# An antibody Fv against the strands and helix of ZapA

An isoleucine on a strand of the cell division protein ZapA, from Cytophagia, offers an antibody two holds at once: a hydrophobic side chain to pack against and a backbone to hydrogen-bond with. Beside it runs a helix rich in charged residues. All structures and binding effects described here are computed, and none has been measured.

Target sequence: MSQKLPCNIILGIQALALKVQPEEEFCVRKAAKLVNELVKYYEKKTNQTDPGTVMAMVALDLAMCGIKFDNELDEHLHQTQTKNSELLELINSFSN

Starting Fv: VH: QVQLLQSGAELVRPGSSVKISCKASGYDFDDYAMHWVKQRPGQGLEWIGQIKPYNGQAHYNGNFRDKATLTADKSSSTAYMHLSSLTSEDSAVYFCARRELDEPYFDYWGQGTLVTVSA VL: DIQMTQSPASLSVSVGETVTITCRASENIQEILIWYQQKQGKSPQLLVYAAIILADGVPSRFSGSGSGTQYSLKINSLQSEDFGSYYCQHMINGRVTFGAGTKLEIK

Computed backbone of the complex, before any changes:
């Protein structure tokens, strides 16, 4: 059983005390940097000082990115299924 | 190299004010918070507040809200602390300290600025 | 507001001894605890973060421990360059709190 690592991060003003698997630490820290870059972006763009409002904007932004990525993955999956069907038809045409 | 270079020692009279500078080099000034810390002679560390240079927003220890004003000049990569209505209780060494926005600790400190308030 | 209580306030020790410095938080701080070393006449320097992780370049004779409200910094086989003051720190909601410090003096 892998030993978890302490991983303390600040998101905006909120401190999080995490324990993460060693292989996940890089991703968690990179995610924290991304969140704080978005916090910085929205604080500058909107002159918003309320941490809760800024974090809501960040959460929406990241959720939209996730939805867009999921839609792109579904499109690639459909293209792959179409090509697999075309290949199967080709293979079956040689059996005769 | 990351460096925080503070202005020189100040000798001032009670009731006056002083402005201490902290010039940052070796990193993107906009990407980090700058904190200020007080240390009276022979005493411990006391947090004054922080400023985020990218939007100029500052947060203060309540004990310093009416004493300290934090500003930052992005064009010169310099943070400033203005101390007003000085008394003997304000005689101390003042440090600036840098914090990555996602970390709770200070990774680089200035050399300190001695302020002496004397009649 | 979280209070950080450090003990002892000062300690006179000899080179080669093992020392332990404690920091107690007024409430659970979930291992978001930092230790700094300040040599006389110098700026503080990062020593330990996340309660147990040594900063880069810190000798292995230093170790941090603790959880919840009780934390310790241990120095095994004290060296002459280790004398100075030690401070614990916590950060929450954009606010920083330091312990009162522990002065480590040569006996």
């Amino acid at each position: 059983m892998s030993q978890k690592l302490p991983c303390n991060i600040i998101l905006g003003i909120q401190a999080l005390a995490l324990k993460v698997q060693p292989e996940e630490e890089f991703c968690v820290r990179k995610a924290a940097k991304l969140v704080n870059e978005l916090v910085k972006y929205y604080e500058k763009k909107t002159n918003q000082t309320d941490p809760g409002t800024v974090m809501a904007m960040v959460a929406l932004d990241l959720a939209m990115c996730g939805i867009k990525f999921d839609n792109e993955l579904d499109e690639h999956l459909h293209q792959t299924q179409t090509k697999n069907s075309e290949l199967l038809e080709l293979i079956n045409s040689f059996s005769n | 190299q990351v460096q925080l270079l503070q202005s020189g020692a100040e000798l001032v009279r009670p009731g006056s004010s002083v402005k201490i500078s902290c010039k940052a080099s070796g990193y993107d000034f906009d990407d980090y918070a700058m904190h200020w810390v007080k240390q009276r002679p022979g005493q411990g560390l006391e947090w004054i507040g922080q400023i985020k240079p990218y939007n100029g927003q500052a947060h203060y220890n309540g004990n310093f809200r009416d004493k300290a004003t934090l500003t930052a000049d992005k064009s010169s990569s310099t943070a400033y602390m203005h101390l007003s209505s000085l008394t003997s209780e304000d005689s101390a060494v003042y440090f600036c300290a840098r914090r990555e926005l996602d970390e709770p600790y200070f990774d680089y400190w200035g050399q300190g600025t001695l302020v002496t308030v004397s009649a | 507001d979280i209070q950080m209580t450090q003990s002892p306030a000062s300690l006179s020790v000899s080179v080669g001894e093992t020392v332990t410095i404690t920091c107690r938080a007024s409430e659970n701080i979930q291992e978001i605890l930092i230790w700094y070393q300040q040599k006389q006449g110098k700026s503080p320097q990062l020593l330990v973060y996340a309660a147990i992780i040594l900063a880069d370049g810190v000798p292995s004779r230093f170790s941090g421990s603790g959880s919840g409200t009780q934390y310790s910094l241990k120095i095994n086989s004290l060296q002459s360059e280790d004398f100075g003051s030690y401070y614990c720190q916590h950060m929450i909601n954009g606010r920083v709190t330091f312990g009162a410090g522990t002065k480590l003096e040569i006996k």

Heavy- and light-chain residues carry the prefixes H: and L:, target residues carry none, and numbering is sequential along each chain. The isoleucine is I10, which CDR-H3 meets along with R29, K33 and N36 on the helix. CDR-H1 and CDR-H2 lie farther along, around K40 and E43, while the light chain covers P6, N8, A15 and A17. Each design is compared with the working design, the best so far, which is initially the starting Fv.

## The CDR3 loops around I10 and the helix

The first design makes L:N93Y in CDR-L3, where the asparagine only grazes I13. The substitution is predicted to be neutral and is not kept. The tyrosine packs on I13, but L:Q30 loses its packing on A17, so the changes may cancel.

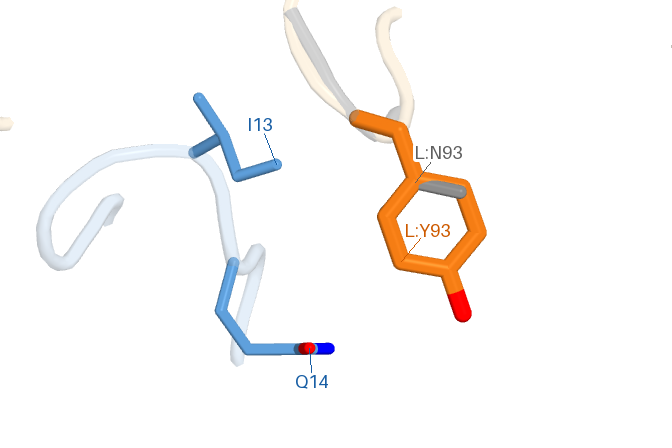
L:N93Y beside I13 and Q14, with the old side chain in gray, the new one in orange and target residues in blue. Each close-up shows one of several predicted models, with close polar atoms joined by dashes; a bond that most other predictions lack is treated as absent in the text.

In CDR-H3, H:D102L replaces an aspartate that forms a salt bridge with K33 and a backbone-to-backbone hydrogen bond with I10. This is predicted to be strongly deleterious and is discarded. No reliable bound arrangement emerges, suggesting that the charge helps to position the loop.

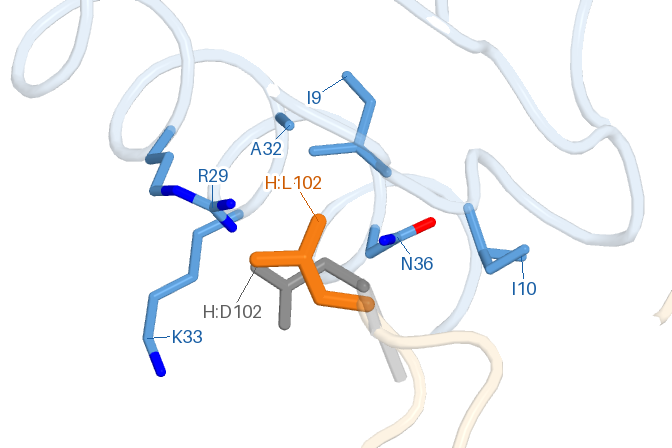
H:D102L with I9, I10, R29, A32, K33 and N36.

H:R99F changes an arginine in the same loop that has only marginal contact with I10. The prediction is deleterious, and the arginine stays. The complex is again too uncertain to read. So faint a contact does not explain the loss, although the arginine may support the loop's shape.

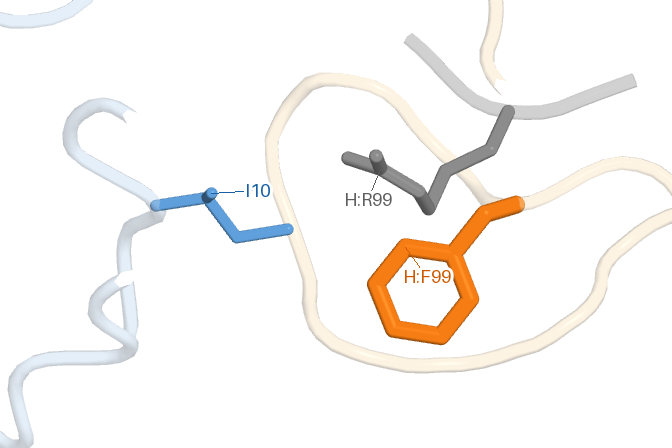
H:R99F near I10.

H:L101F alters the CDR-H3 leucine that packs on N36. Predicted to be beneficial, it enters the working design. The phenylalanine also packs on N36, and H:K52 gains a salt bridge with E43. A flat ring plausibly covers the asparagine's amide better than a branched side chain does.

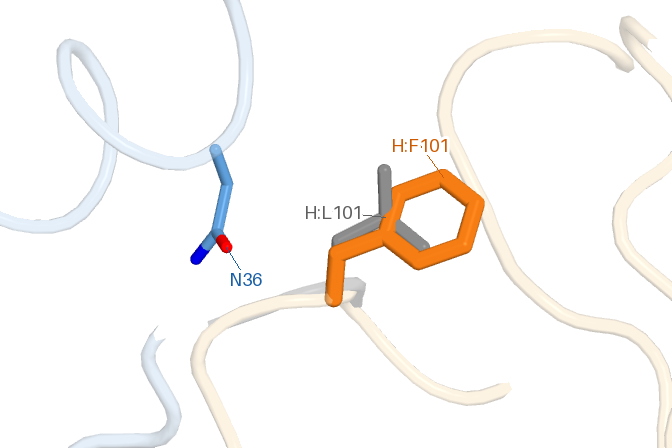
H:L101F beside N36.

H:F101G then removes that ring from N36. The change is predicted to be deleterious, so phenylalanine remains. Glycine hardly reaches N36, and despite new contacts with I10, N36 and T49, both salt bridges to K33 and the H:N55 hydrogen bond to E43 disappear. Bulk here probably steadies the loop as well as covering the helix.

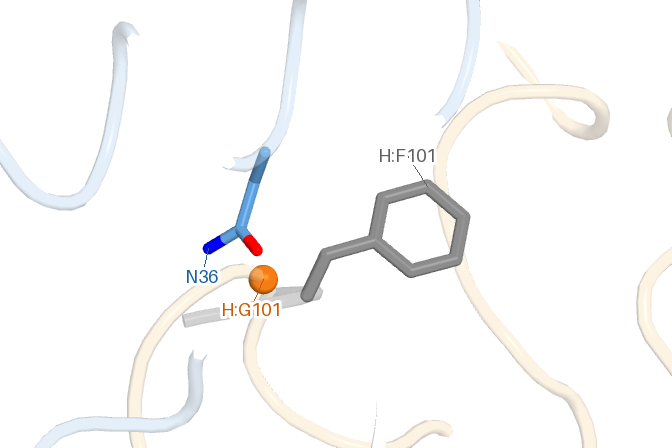
H:F101G beside N36.

H:D102L returns, now alongside H:F101, where the aspartate packs on A32 in addition to engaging I10 and K33. Once more the prediction is strongly deleterious, and the substitution is dropped. Leucine keeps the backbone bond and packs on I9 and A32, but it cannot pair with K33, and H:E100 loses its bridge to that lysine too. Hydrophobic packing appears to be a poor exchange for this charge.

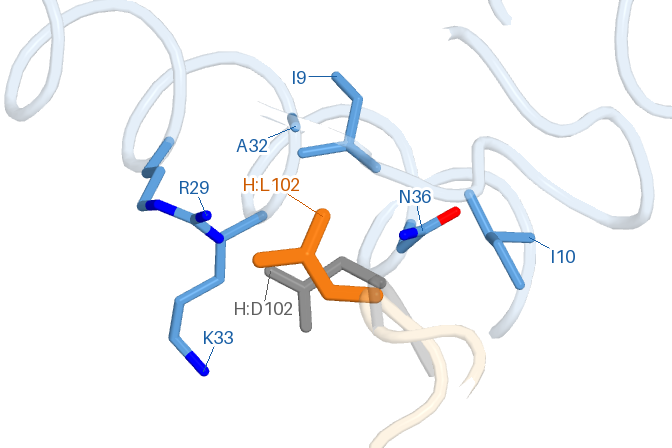
H:D102L among I9, I10, R29, A32, K33 and N36.

The next design combines H:E100A, H:F101Y and L:Q30N, whose original residues respectively bridge to K33, pack on N36 and, in CDR-L1, pack on A17. Together they are predicted to be neutral, and none is retained. Tyrosine preserves the N36 packing, alanine makes no stable contact, and asparagine only brushes N8 and A17. The H:E100 bridge may be less important than that of H:D102, though the combination could conceal opposing effects.

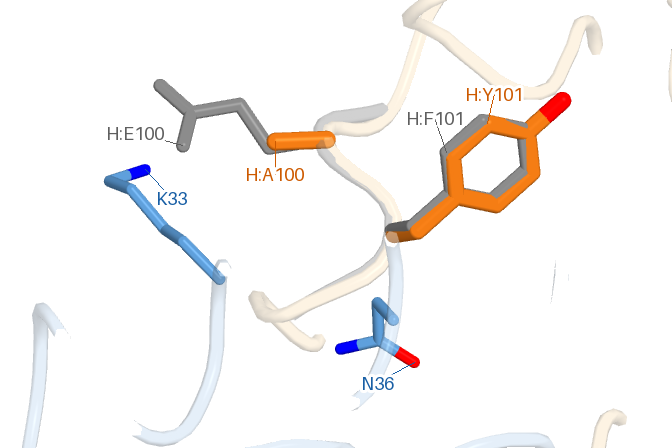
H:F101Y and H:E100A with K33 and N36.

## CDR-H2 at E43 and CDR-L3 near I13

H:N55K replaces a CDR-H2 asparagine that hydrogen-bonds to E43. It is predicted to be deleterious and is set aside. The lysine packs on E43 and forms a salt bridge with it, but H:K52 loses its own bridge to that glutamate. Although L:E31 also gains a bridge to K19, a second positive charge near E43 seems to bring more competition than benefit.

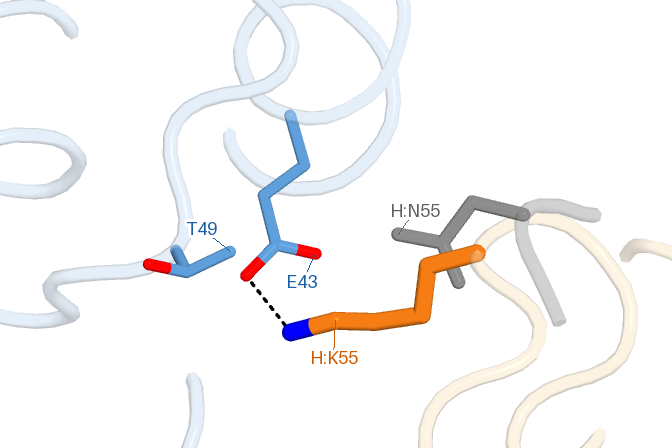
H:N55K with E43 and T49.

In CDR-L3, L:M91Y changes a methionine that scarcely contacts A15. The prediction is beneficial, and the tyrosine joins the working design. It packs on I10 and A15 and hydrogen-bonds to the backbone of I13; nearby, L:E31 gains a backbone hydrogen bond to N8 while L:I32 loses its packing there. Tyrosine likely suits this site because it offers a ring to the nonpolar side chains and a hydroxyl to the backbone.

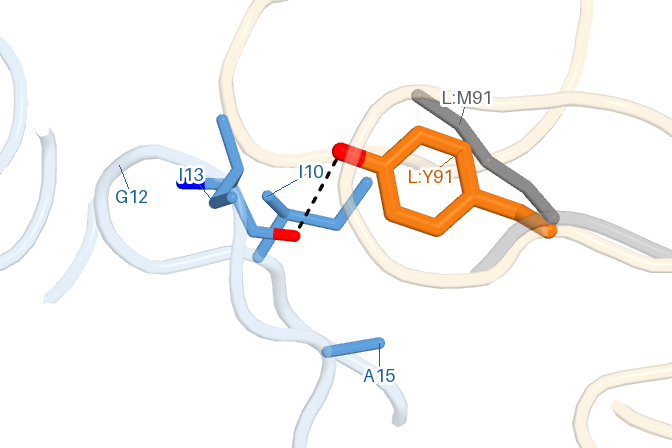
L:M91Y with I10, G12, I13 and A15.

H:N55R again replaces the asparagine bonded to E43. Arginine is predicted to be deleterious and is not adopted. It packs on E43 and N47 without forming a salt bridge, and H:Q57 loses its packing on T49, although the bridge between L:E31 and K19 reappears. As with lysine, a long cationic side chain seems to unsettle its neighbors.

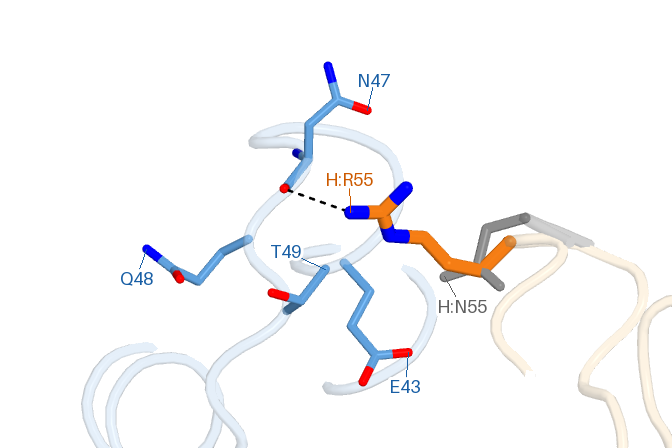
H:N55R with E43, N47, Q48 and T49.

L:Y91Q exchanges the tyrosine that contacts I10, A15 and the I13 backbone for glutamine. The predicted effect is strongly deleterious, leaving tyrosine in place. Glutamine only skims I10 and A15 and misses the hydrogen bond. CDR-H3 gains some packing but loses both salt bridges to K33, which suggests that the ring helps to seat the heavy-chain loop as well.

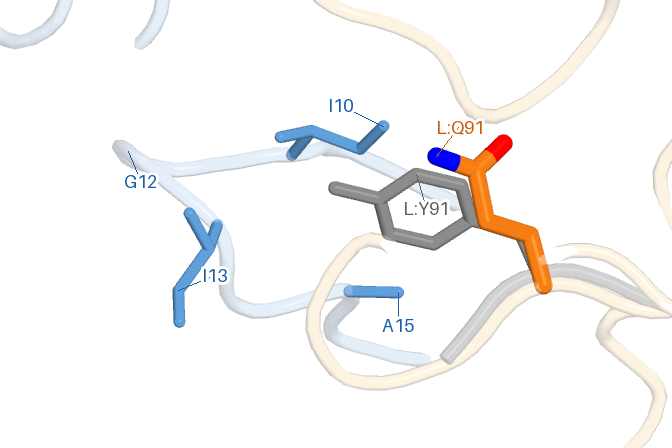
L:Y91Q with I10, G12, I13 and A15.

H:N55I, H:E103L and L:N93Y are introduced together. Beforehand, H:N55 hydrogen-bonds to E43, H:E103 in CDR-H3 bridges to R29, and L:N93 lightly contacts I13 and Q14. The combination is predicted to be beneficial, and all three are carried forward. H:I55 packs on E43 and T49, L:Y93 packs on I13, and H:L103 gives up the bridge, barely reaching N8, I10 and R29. Added nonpolar packing may outweigh the lost polar contacts, but no single substitution can be credited, and L:N93Y alone was predicted to be neutral in the starting Fv.

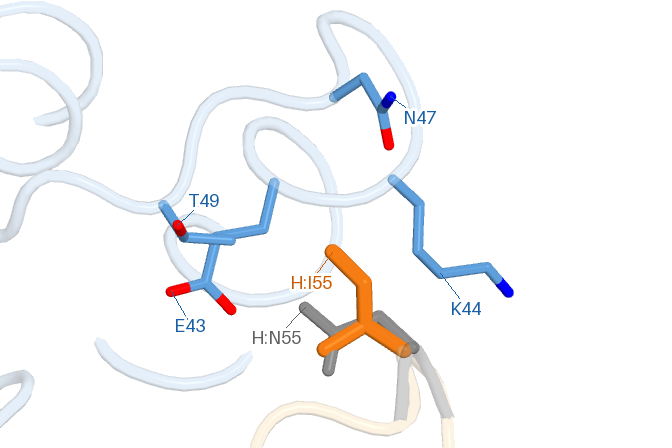
H:N55I with E43, K44, N47 and T49.

## The rim of the interface

L:E31G removes a CDR-L1 glutamate that now has only glancing contact with N8 and K19. It is predicted to be neutral, and the working design is unchanged. Glycine stays marginally in touch with N8, so the side chain probably contributes little in this setting.

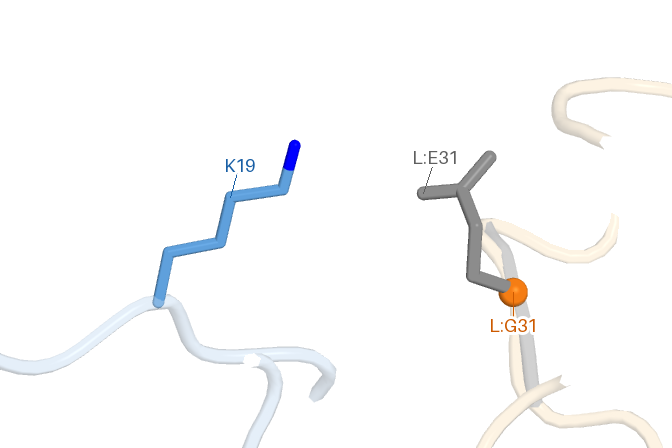
L:E31G near K19.

Another design combines H:Q57N, H:E100A and L:I53Y. H:Q57 in CDR-H2 packs on and hydrogen-bonds to T49, H:E100 bridges to K33, and L:I53 in CDR-L2 packs on P6. The set is predicted to be strongly deleterious and is discarded. The shorter asparagine keeps the T49 packing but not the bond, and alanine abandons K33. Tyrosine packs on P6 and bonds to its backbone, while L:A50 loses contact with it. The lost polar interactions are plausible causes, but this design cannot separate them from the CDR-L2 change.

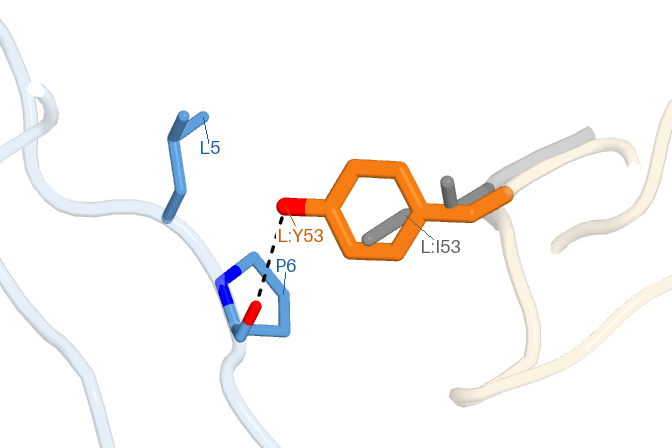
L:I53Y with L5 and P6.

L:I53Y is then made alone, replacing the same isoleucine against P6. It is predicted to be neutral and is not taken up. The new backbone hydrogen bond again comes at the expense of L:A50 packing, apparently an even trade. The preceding loss therefore likely involves H:Q57N, H:E100A or both, possibly in concert with the tyrosine.

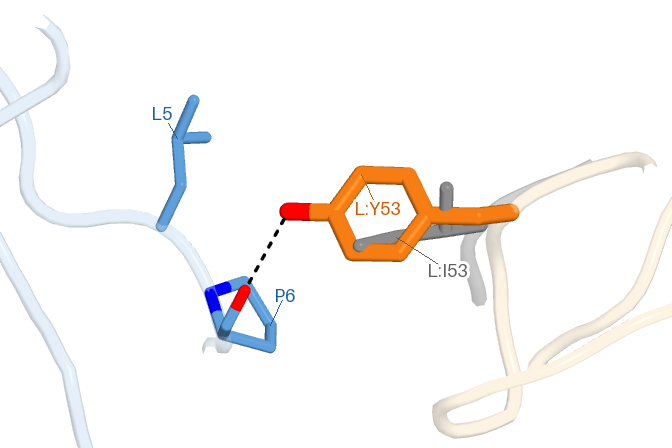
L:I53Y on its own, with L5 and P6.

L:Q30E puts a charge on a CDR-L1 position whose glutamine now only brushes N8 and A17. The prediction is neutral, and glutamine is retained. Glutamate hardly touches A17 and finds no charged partner, consistent with a peripheral position.

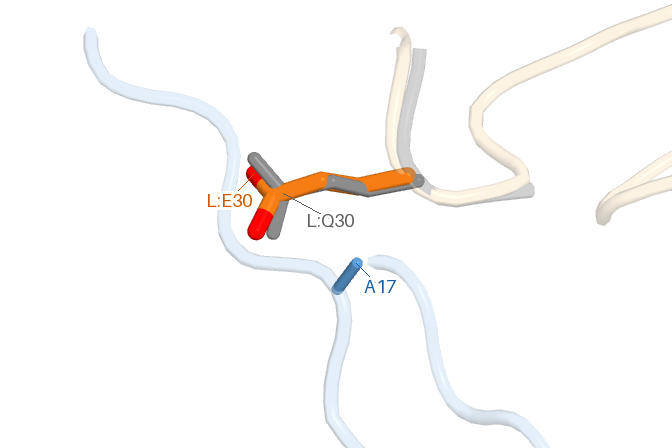
L:Q30E near A17.

## What the ZapA surface favors

The best design overall carries H:N55I, H:L101F, H:E103L, L:M91Y and L:N93Y. It is predicted to bind far better than the starting Fv, with moderate confidence in the modelled interface.

Final Fv: VH: QVQLLQSGAELVRPGSSVKISCKASGYDFDDYAMHWVKQRPGQGLEWIGQIKPYIGQAHYNGNFRDKATLTADKSSSTAYMHLSSLTSEDSAVYFCARREFDLPYFDYWGQGTLVTVSA VL: DIQMTQSPASLSVSVGETVTITCRASENIQEILIWYQQKQGKSPQLLVYAAIILADGVPSRFSGSGSGTQYSLKINSLQSEDFGSYYCQHYIYGRVTFGAGTKLEIK

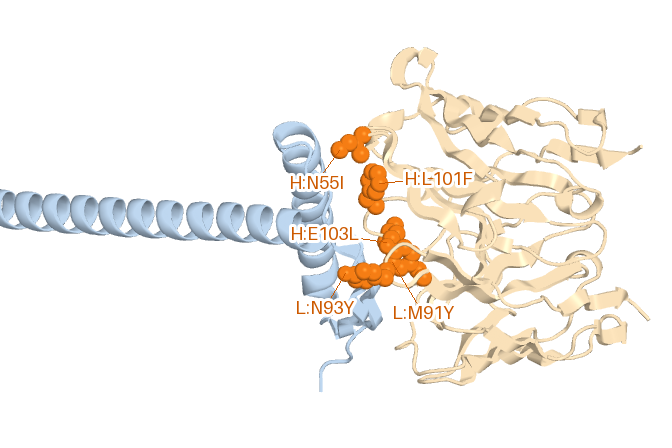
The whole final complex, with the target in pale blue, the binder in pale orange and side chains that differ from the start as orange spheres.

The predictions favor an interface centered on I10 and the adjacent helix. H:102 suits aspartate, pairing with K33 while its backbone bonds to I10. H:101 suits an aromatic ring over N36, and L:91 suits tyrosine, covering I10 and A15 and reaching the I13 backbone. H:R99 is worth preserving despite its scant direct contact.

Around E43 and T49, the favored arrangement has H:K52 supplying the positive charge, H:I55 packing and H:Q57 hydrogen-bonding, though the evidence for isoleucine, like that for H:L103 and L:Y93, comes from a combined design. H:D31 at K40 and H:Y54 against K40, E43 and K44 persist but were never varied. L:30, L:31 and L:53 tolerate the substitutions tried without predicted gain.

The predictions argue against leucine at H:102, glycine at H:101, phenylalanine at H:99, glutamine at L:91, and lysine or arginine at H:55. They also discourage giving up the H:Q57 hydrogen bond and the H:E100 salt bridge together.